# A nanobody against the thioesterase YbgC

An arginine sits in a loop of our target, just ahead of a helix that mixes charged and oily side chains, with a strand nearby. What should a binder offer such a surface? The target is the acyl-CoA thioesterase YbgC from Acetobacteraceae, and the binder is a nanobody.

Target sequence: MAKHSIRIRVYYEDTDAGGVMYHARYLAFAERARTEALRSCQASVLDLAQDYNMCFVVANANISYKRPLKLDDEVTVTTILQEIQGATTVLLQLFTVGALLYASMEVKLACLSTQTMRPVRMPEKWKVALLAISP

Starting nanobody: QVQLQESGGGLVQAGGSLRLSCAGSGRPSSFHIFAWFRQAPGKEREFVSSIQVDDGDPVYRDSVKGRFTIARDNAANAVYLQMNSLKPEDTAVYYCAAFSESKYRAYWGQGTQVTVSS

Computed backbone of the complex, before any changes:
Amino acid sequence: MAKHSIRIRVYYEDTDAGGVMYHARYLAFAERARTEALRSCQASVLDLAQDYNMCFVVANANISYKRPLKLDDEVTVTTILQEIQGATTVLLQLFTVGALLYASMEVKLACLSTQTMRPVRMPEKWKVALLAISP
Amino acid sequence: QVQLQESGGGLVQAGGSLRLSCAGSGRPSSFHIFAWFRQAPGKEREFVSSIQVDDGDPVYRDSVKGRFTIARDNAANAVYLQMNSLKPEDTAVYYCAAFSESKYRAYWGQGTQVTVSS
């Protein structure tokens, strides 16, 4: 229902010699998915930096690998809000091909001031963007 | 327990107006933000407008600024969307949403169809 997805093809750059996607590439794909989810609500990460001197940082990531993604797979990365507070949010990100779950990731983000490097309350536009992808 | 009911949709000619209403059942203090989203056929659901229950500062997508106005009635646990100068591009199913920051939950209505004929 209220969720956001992007589709990413697995390329040679994402895989080892056997065509299996490197574990670290899941983090990169997840970041792209989060960035596009925010952009779809006109709450880009660039605007956050330019207009508010704020940024999101990853405080924690927990990944469960179920099935290996391989060269030329087209994975759908779906992003779902799990928790939100003033300065932090927890997102669930699912990696699927068709109806099958290949991996899941729980990521905690913190909104920081780039001037003080301390947690700050995220602006309403970003809060609404995140709430729009709640379960 | 928590339910949202949209009303006020319909067919209107371009340049016309509609007023959408969304009322929530449940405890009034459980909602912190009301929002409207819309989805046109073959397109992704998109944000239209939001308003915080406590703060009252509305947020709008750029394409509706100056034409749409969101307002709230906290006593009635309700939100309204006044849509003026409607365009065929505004044709969509409009969904009301209410968000509880304390429960980290979103509640969605069933949607109301708005059709703007040229």

Every structure and every change in binding here is predicted by computer, and none is measured. Numbering runs sequentially along each chain, without an antibody scheme. All substitutions are in the nanobody, and each mutant is built on and compared with the working design, the best one so far.

## CDR3 and the target's strand

The starting nanobody has no reliably predicted placement, so its CDR3 residues F99 and Y104 have no contacts we can assign. Would F99I+Y104G be a gain or a loss for binding?

Result: a large predicted gain, and this mutant becomes the working design. I99 rests against the target's I84, K127 and L131, while G104 forms a backbone-to-backbone hydrogen bond with I84. Isoleucine plausibly fits between strand and helix, and glycine may let the loop approach the strand, though we cannot divide the credit.

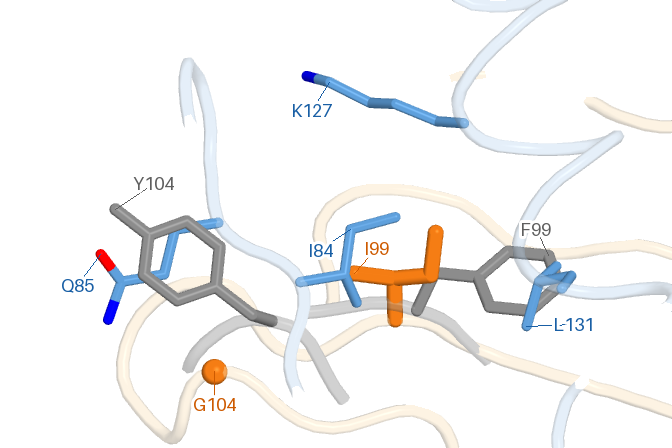
F99I+Y104G near target I84, Q85, K127 and L131, with the old binder laid onto the new pose, old side chains gray, new ones orange and target residues blue. These views use one predicted model apiece and draw its polar contacts as dashes; a bond that most other predictions lack is treated as absent in the text.

## Contacts along the helix

In CDR2, Q52 lies against the target's E124, while I99 meets I84, K127 and L131. Is the effect of Q52D+I99L on affinity positive, negative or null?

Result: negative, in the prediction. D52 brings a like charge close to E124, and L99 keeps I84 and K127 but loses L131. Repulsion, poorer hydrophobic contact or both could be responsible.

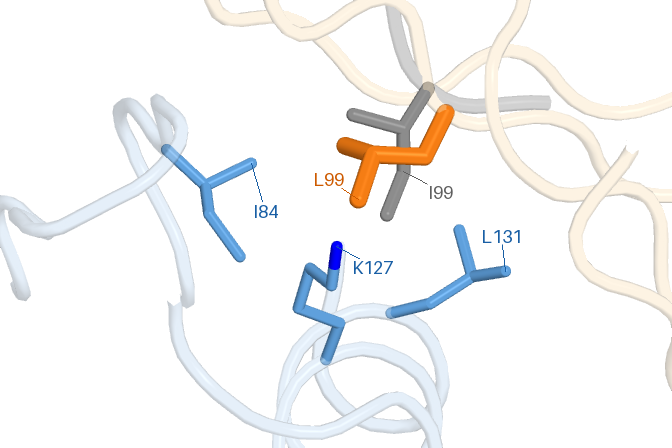
I99L beside target I84, K127 and L131.

In CDR3, E101 touches the target's Q85 and forms salt bridges with R121 and K127, while R105 grazes I84. Does E101Y+R105P favour binding or disfavour it?

Result: the model strongly disfavours it and finds no dependable placement. Tyrosine cannot replace the negative charge, and proline may distort the backbone next to G104.

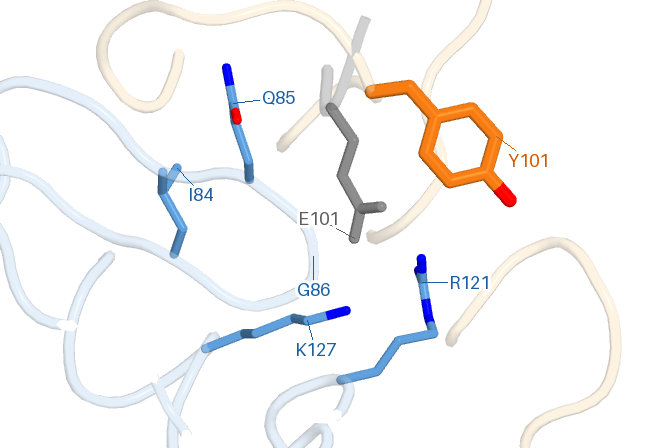
E101Y laid onto the earlier pose, near target Q85, R121 and K127.

I33, in CDR1, leans on the target's E124 and K127. A106, in CDR3, lightly touches L81, I84, L131 and S134. Does I33Y+A106W give better affinity than the working design has?

Result: no, far poorer predicted affinity, with the complex left uncertain. Light contact need not mean spare room, and either aromatic ring may be too large.

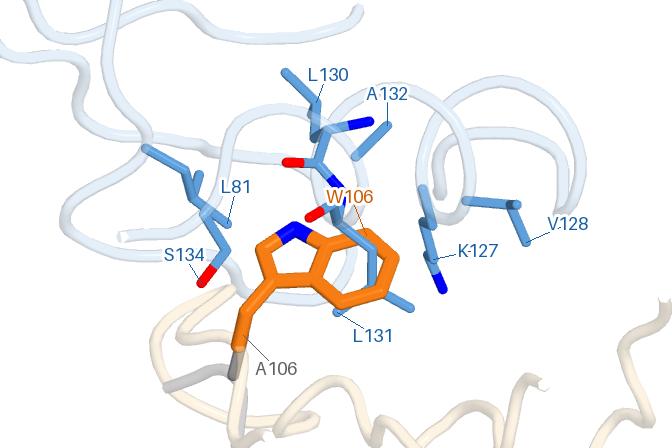
A106W laid onto the earlier pose, near target L81, L131 and S134.

D57, in CDR2, only brushes the target's E124, and A106 faces the mostly oily patch around L131. Would D57T+A106D be a gain or a loss?

Result: a large computed loss, without a trustworthy pose. An aspartate among leucines and an isoleucine would shed water with no positive partner to compensate. That makes A106D the likelier cause, though it is not tested alone.

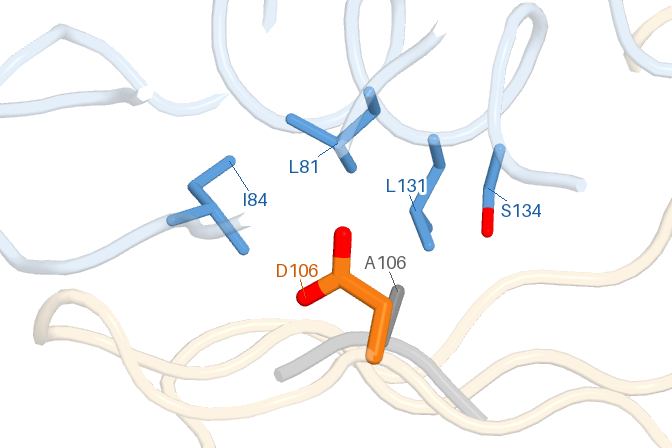
A106D laid onto the earlier pose, near target L81, I84, L131 and S134.

In CDR2, S50 hydrogen-bonds to the target's E124, and Q52 rests against the same glutamate. Is the effect of S50K+Q52H positive, negative or null?

Result: strongly negative in the model, which cannot settle on a binding arrangement. Lysine looks like a natural partner for glutamate, but where serine already reaches, it may be too long. The histidine could also fit poorly.

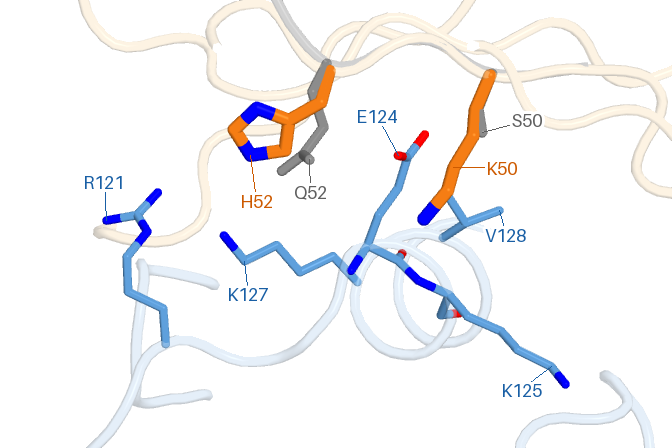
S50K+Q52H laid onto the earlier pose, near target E124, K125 and K127.

## CDR3 between strand and helix

I99 spans the target's I84, K127 and L131, whereas R105 just reaches I84. Does I99Y+R105M favour binding or disfavour it?

Result: it is predicted to disfavour binding heavily, and no clear pose emerges. Tyrosine restores a ring like the starting phenylalanine, which suggests this space suits a compact side chain. The methionine's share is unknown.

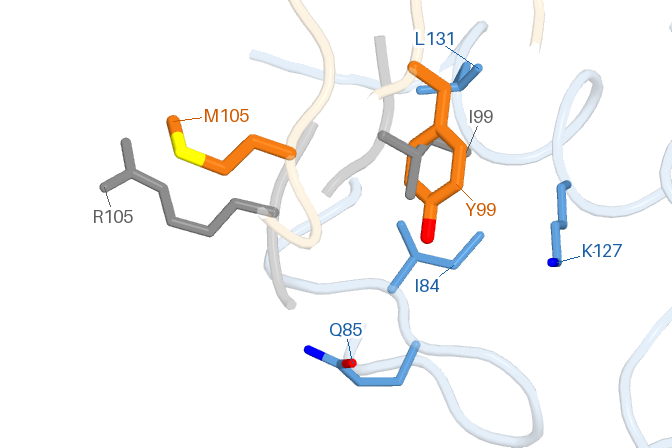
I99Y+R105M with target I84, Q85, K127 and L131.

Q52 sits against the target's E124, and E101 pairs with R121 and K127. Does Q52K+E101Q improve on the working design's affinity?

Result: no, computed affinity is much poorer and the placement unreliable. Glutamine keeps roughly the shape of glutamate without its charge, so the salt bridges probably matter. A lysine at 52 might also be repelled by the target's K127.

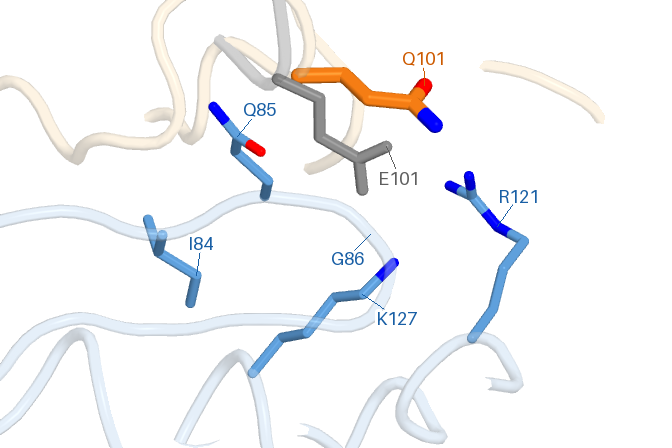
E101Q laid onto the earlier pose, near target Q85, R121 and K127.

S100, in CDR3, skims the target's I84, and G104 bonds to that residue's backbone. Would S100V+G104Y be a gain or a loss?

Result: a large predicted loss, with no convincing complex. The starting tyrosine is back, and I99 does not rescue this mutant. A ring at 104 may hold the backbones apart, although V100 could contribute.

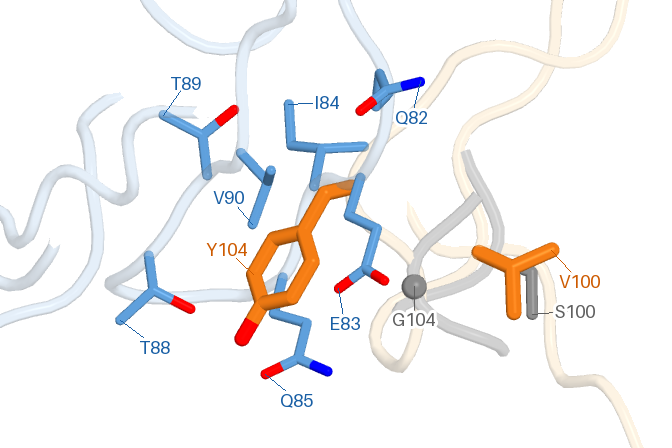
G104Y+S100V laid onto the earlier pose, near target E83, I84 and Q85.

I51, in CDR2, has only a glancing contact with the target's E124, while I99 nestles against I84, K127 and L131. Is the effect of I51T+I99M positive, negative or null?

Result: sharply negative by prediction, and the pose becomes uncertain. Methionine is oily but unbranched and flexible, so it may fill the space less well than isoleucine. T51 cannot be ruled out.

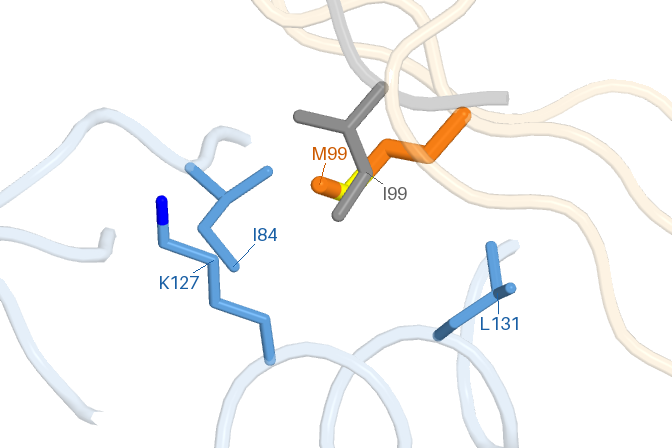
I99M with target I84, K127 and L131.

A97, at the base of CDR3, lies against the target's L131, and G104 is hydrogen-bonded to I84. Does A97I+G104L favour binding or disfavour it?

Result: the model disfavours it by a wide margin and offers no firm placement. Both substitutions add bulk where the chains already meet, so crowding is a reasonable guess.

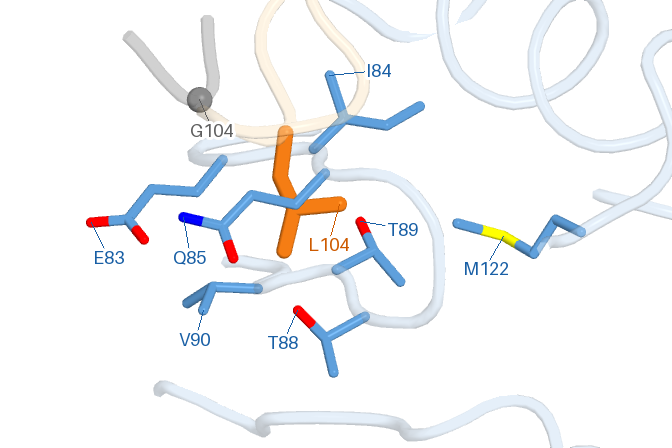
G104L laid onto the earlier pose, near target E83, I84 and Q85.

G104 and its neighbour R105 both meet the target's I84, the arginine only faintly. Does G104N+R105S give better affinity than the working design has?

Result: no, far poorer predicted affinity. S105 keeps the faint contact, but N104 loses the backbone hydrogen bond and makes no lasting contact at all. This points to position 104, where tyrosine, leucine and asparagine have all accompanied large losses, perhaps because only glycine has the necessary smallness or flexibility.

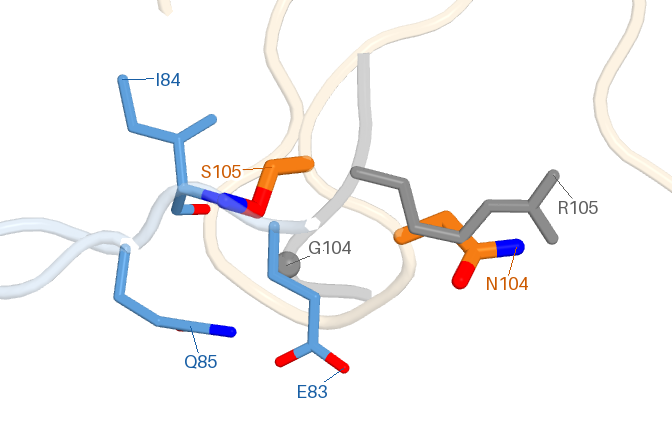
G104N+R105S beside target E83, I84 and Q85.

## Around R121 and L131

In CDR1, H32 hydrogen-bonds to the target's R121, and A35 brushes L131. Would H32Y+A35F be a gain or a loss?

Result: a large modelled loss, with no reliable docking position. Phenylalanine suits leucine chemically, but may not fit where alanine sits. Tyrosine may also give up the bond to R121.

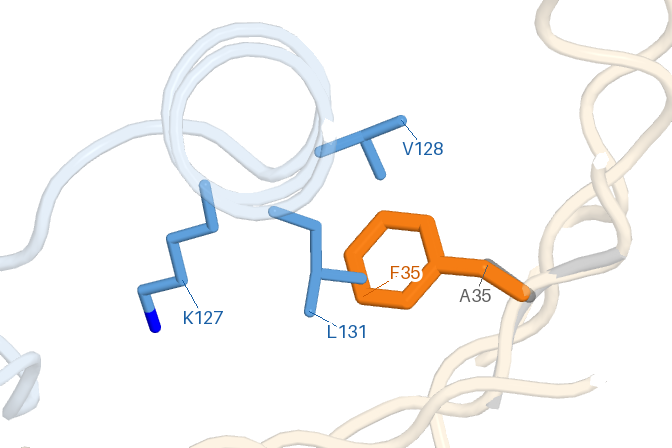
A35F laid onto the earlier pose, near target K127, V128 and L131.

A97 touches the target's L131, and E101 is paired with R121 and K127. Is the effect of A97V+E101R positive, negative or null?

Result: strongly negative in the prediction, and the placement is again doubtful. Arginine would face positive charges, which fits the losses seen with tyrosine and glutamine at 101. Valine may add crowding at 97.

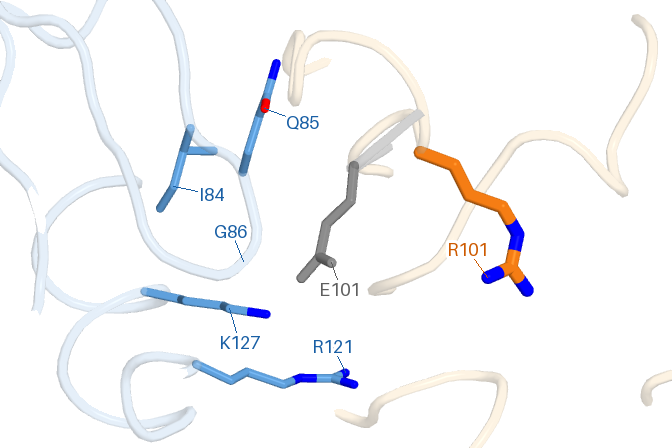
E101R with target Q85, R121 and K127.

A97 rests on the target's L131, while S100 grazes I84. Does A97G+S100G favour binding or disfavour it?

Result: the model disfavours it. G97 hardly reaches L131, and G100 has no steady contact. The binder's Q52 gains a hydrogen bond to K127, and the backbone of its K103 gains one to Q85. However, I33 and I99 lose their contact with K127, and E101 no longer rests on Q85. The glycines may loosen the loop, and the new bonds apparently do not compensate.

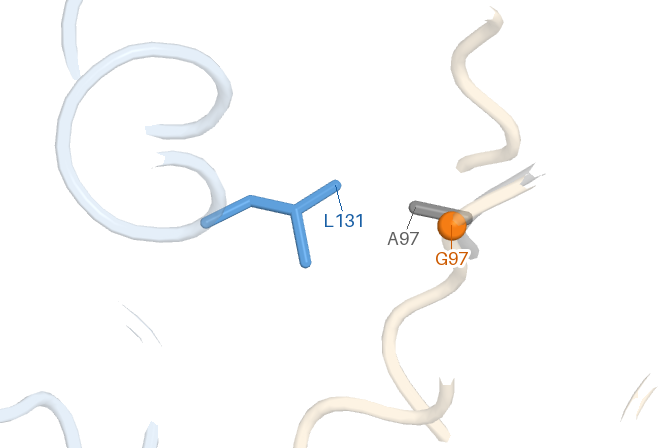
A97G beside target L131.

## CDR1 and CDR2 beside E124 and R121

I51 and D57, both in CDR2, make only slight contact with the target's E124. Does I51S+D57Y give better affinity than the working design has?

Result: no, about equal predicted affinity, so the working design stays. S51 and Y57 touch E124 just as lightly. These positions seem peripheral, which hints that I99M and A106D drove the earlier losses involving I51T and D57T.

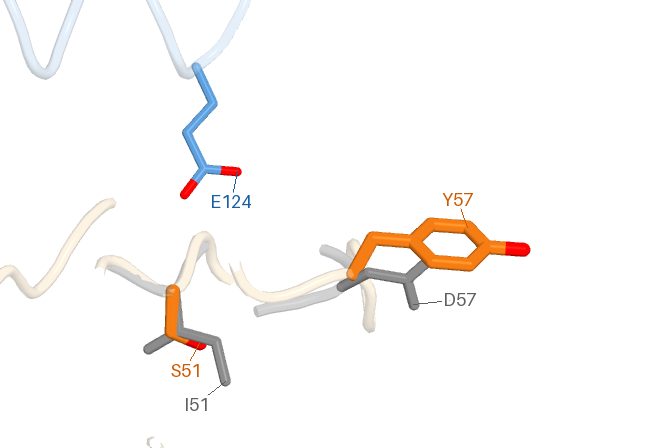
I51S+D57Y beside target E124.

I51 skims the target's E124, and A98, in CDR3, skims L131. Would I51Y+A98I be a gain or a loss?

Result: a large predicted loss, without a credible pose. Such slight contacts do not explain it, though either larger side chain might disturb the nanobody's own fold.

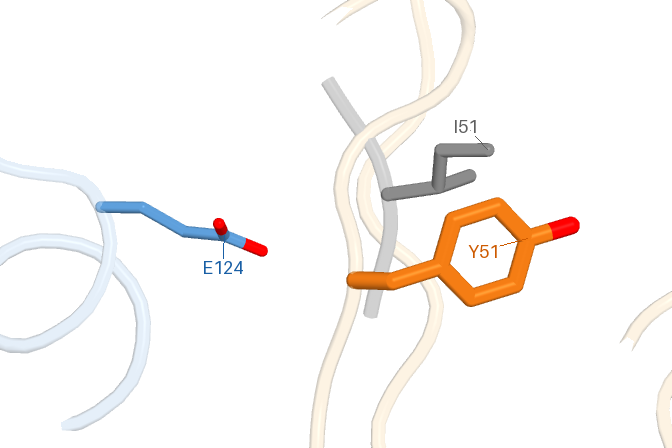
I51Y with target E124.

H32 in CDR1 hydrogen-bonds to the target's R121, while P58 in CDR2 has no consistent target contact. Is the effect of H32D+P58K positive, negative or null?

Result: positive in the prediction, and this mutant becomes the working design. D32 forms a salt bridge with R121, and K58 lightly touches E124. The binder's D54 also gains a salt bridge with R121 and its V59 settles against E124, although D57 now brings a like charge near that glutamate. Added charge pairing around R121 is a plausible explanation, but neither substitution is tested alone.

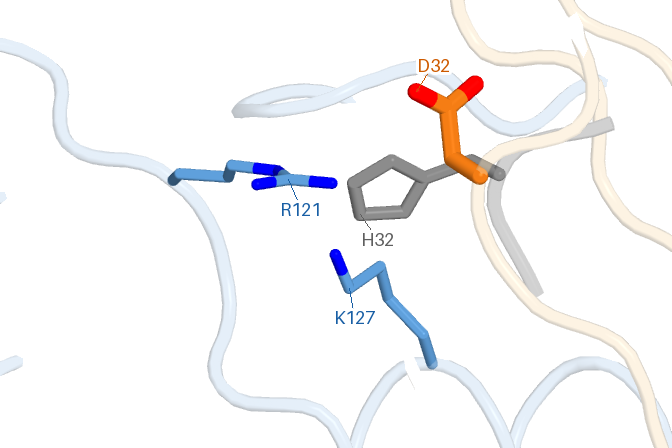
H32D with target R121 and K127.

## The whole interface

The best design overall carries H32D+P58K+F99I+Y104G. It is predicted to bind far better than the start, and its interface is modelled with confidence.

Final nanobody: QVQLQESGGGLVQAGGSLRLSCAGSGRPSSFDIFAWFRQAPGKEREFVSSIQVDDGDKVYRDSVKGRFTIARDNAANAVYLQMNSLKPEDTAVYYCAAISESKGRAYWGQGTQVTVSS

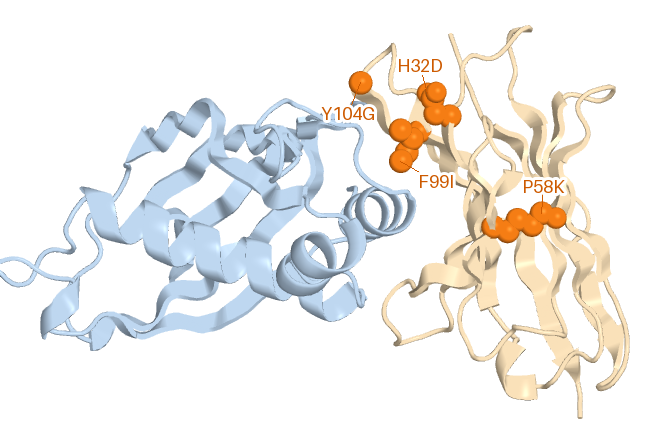
The final complex, with the target pale blue, the binder pale orange and side chains that differ from the start as orange spheres.

So what does this target want? At its R121 and K127, the predictions favour acidic partners: the binder's E101 pairs with both, and D32 and D54 join it at R121. Around the target's E124 they favour small or neutral polar side chains, S50 and Q52, with Q52 also bonding to K127 and I33 and V59 resting alongside.

Between the target's I84 and L131, they favour isoleucine at binder position 99, with glycine at 104 for the backbone bond to I84. Alanine suits 97, and the alanines at 35, 98 and 106 appear best kept small. The framework completes the modelled interface: F37 meets L131 and A132, F47 meets V128, W108 lies against L131 and bonds to S134, and R45 bonds to the backbone of S134.

Since every substitution came paired with another, the individual cautions are inferences. The predictions argue against removing the charge at 101, adding a side chain at 104, placing an acid at 52 or 106, and adding bulk where small residues already touch the target.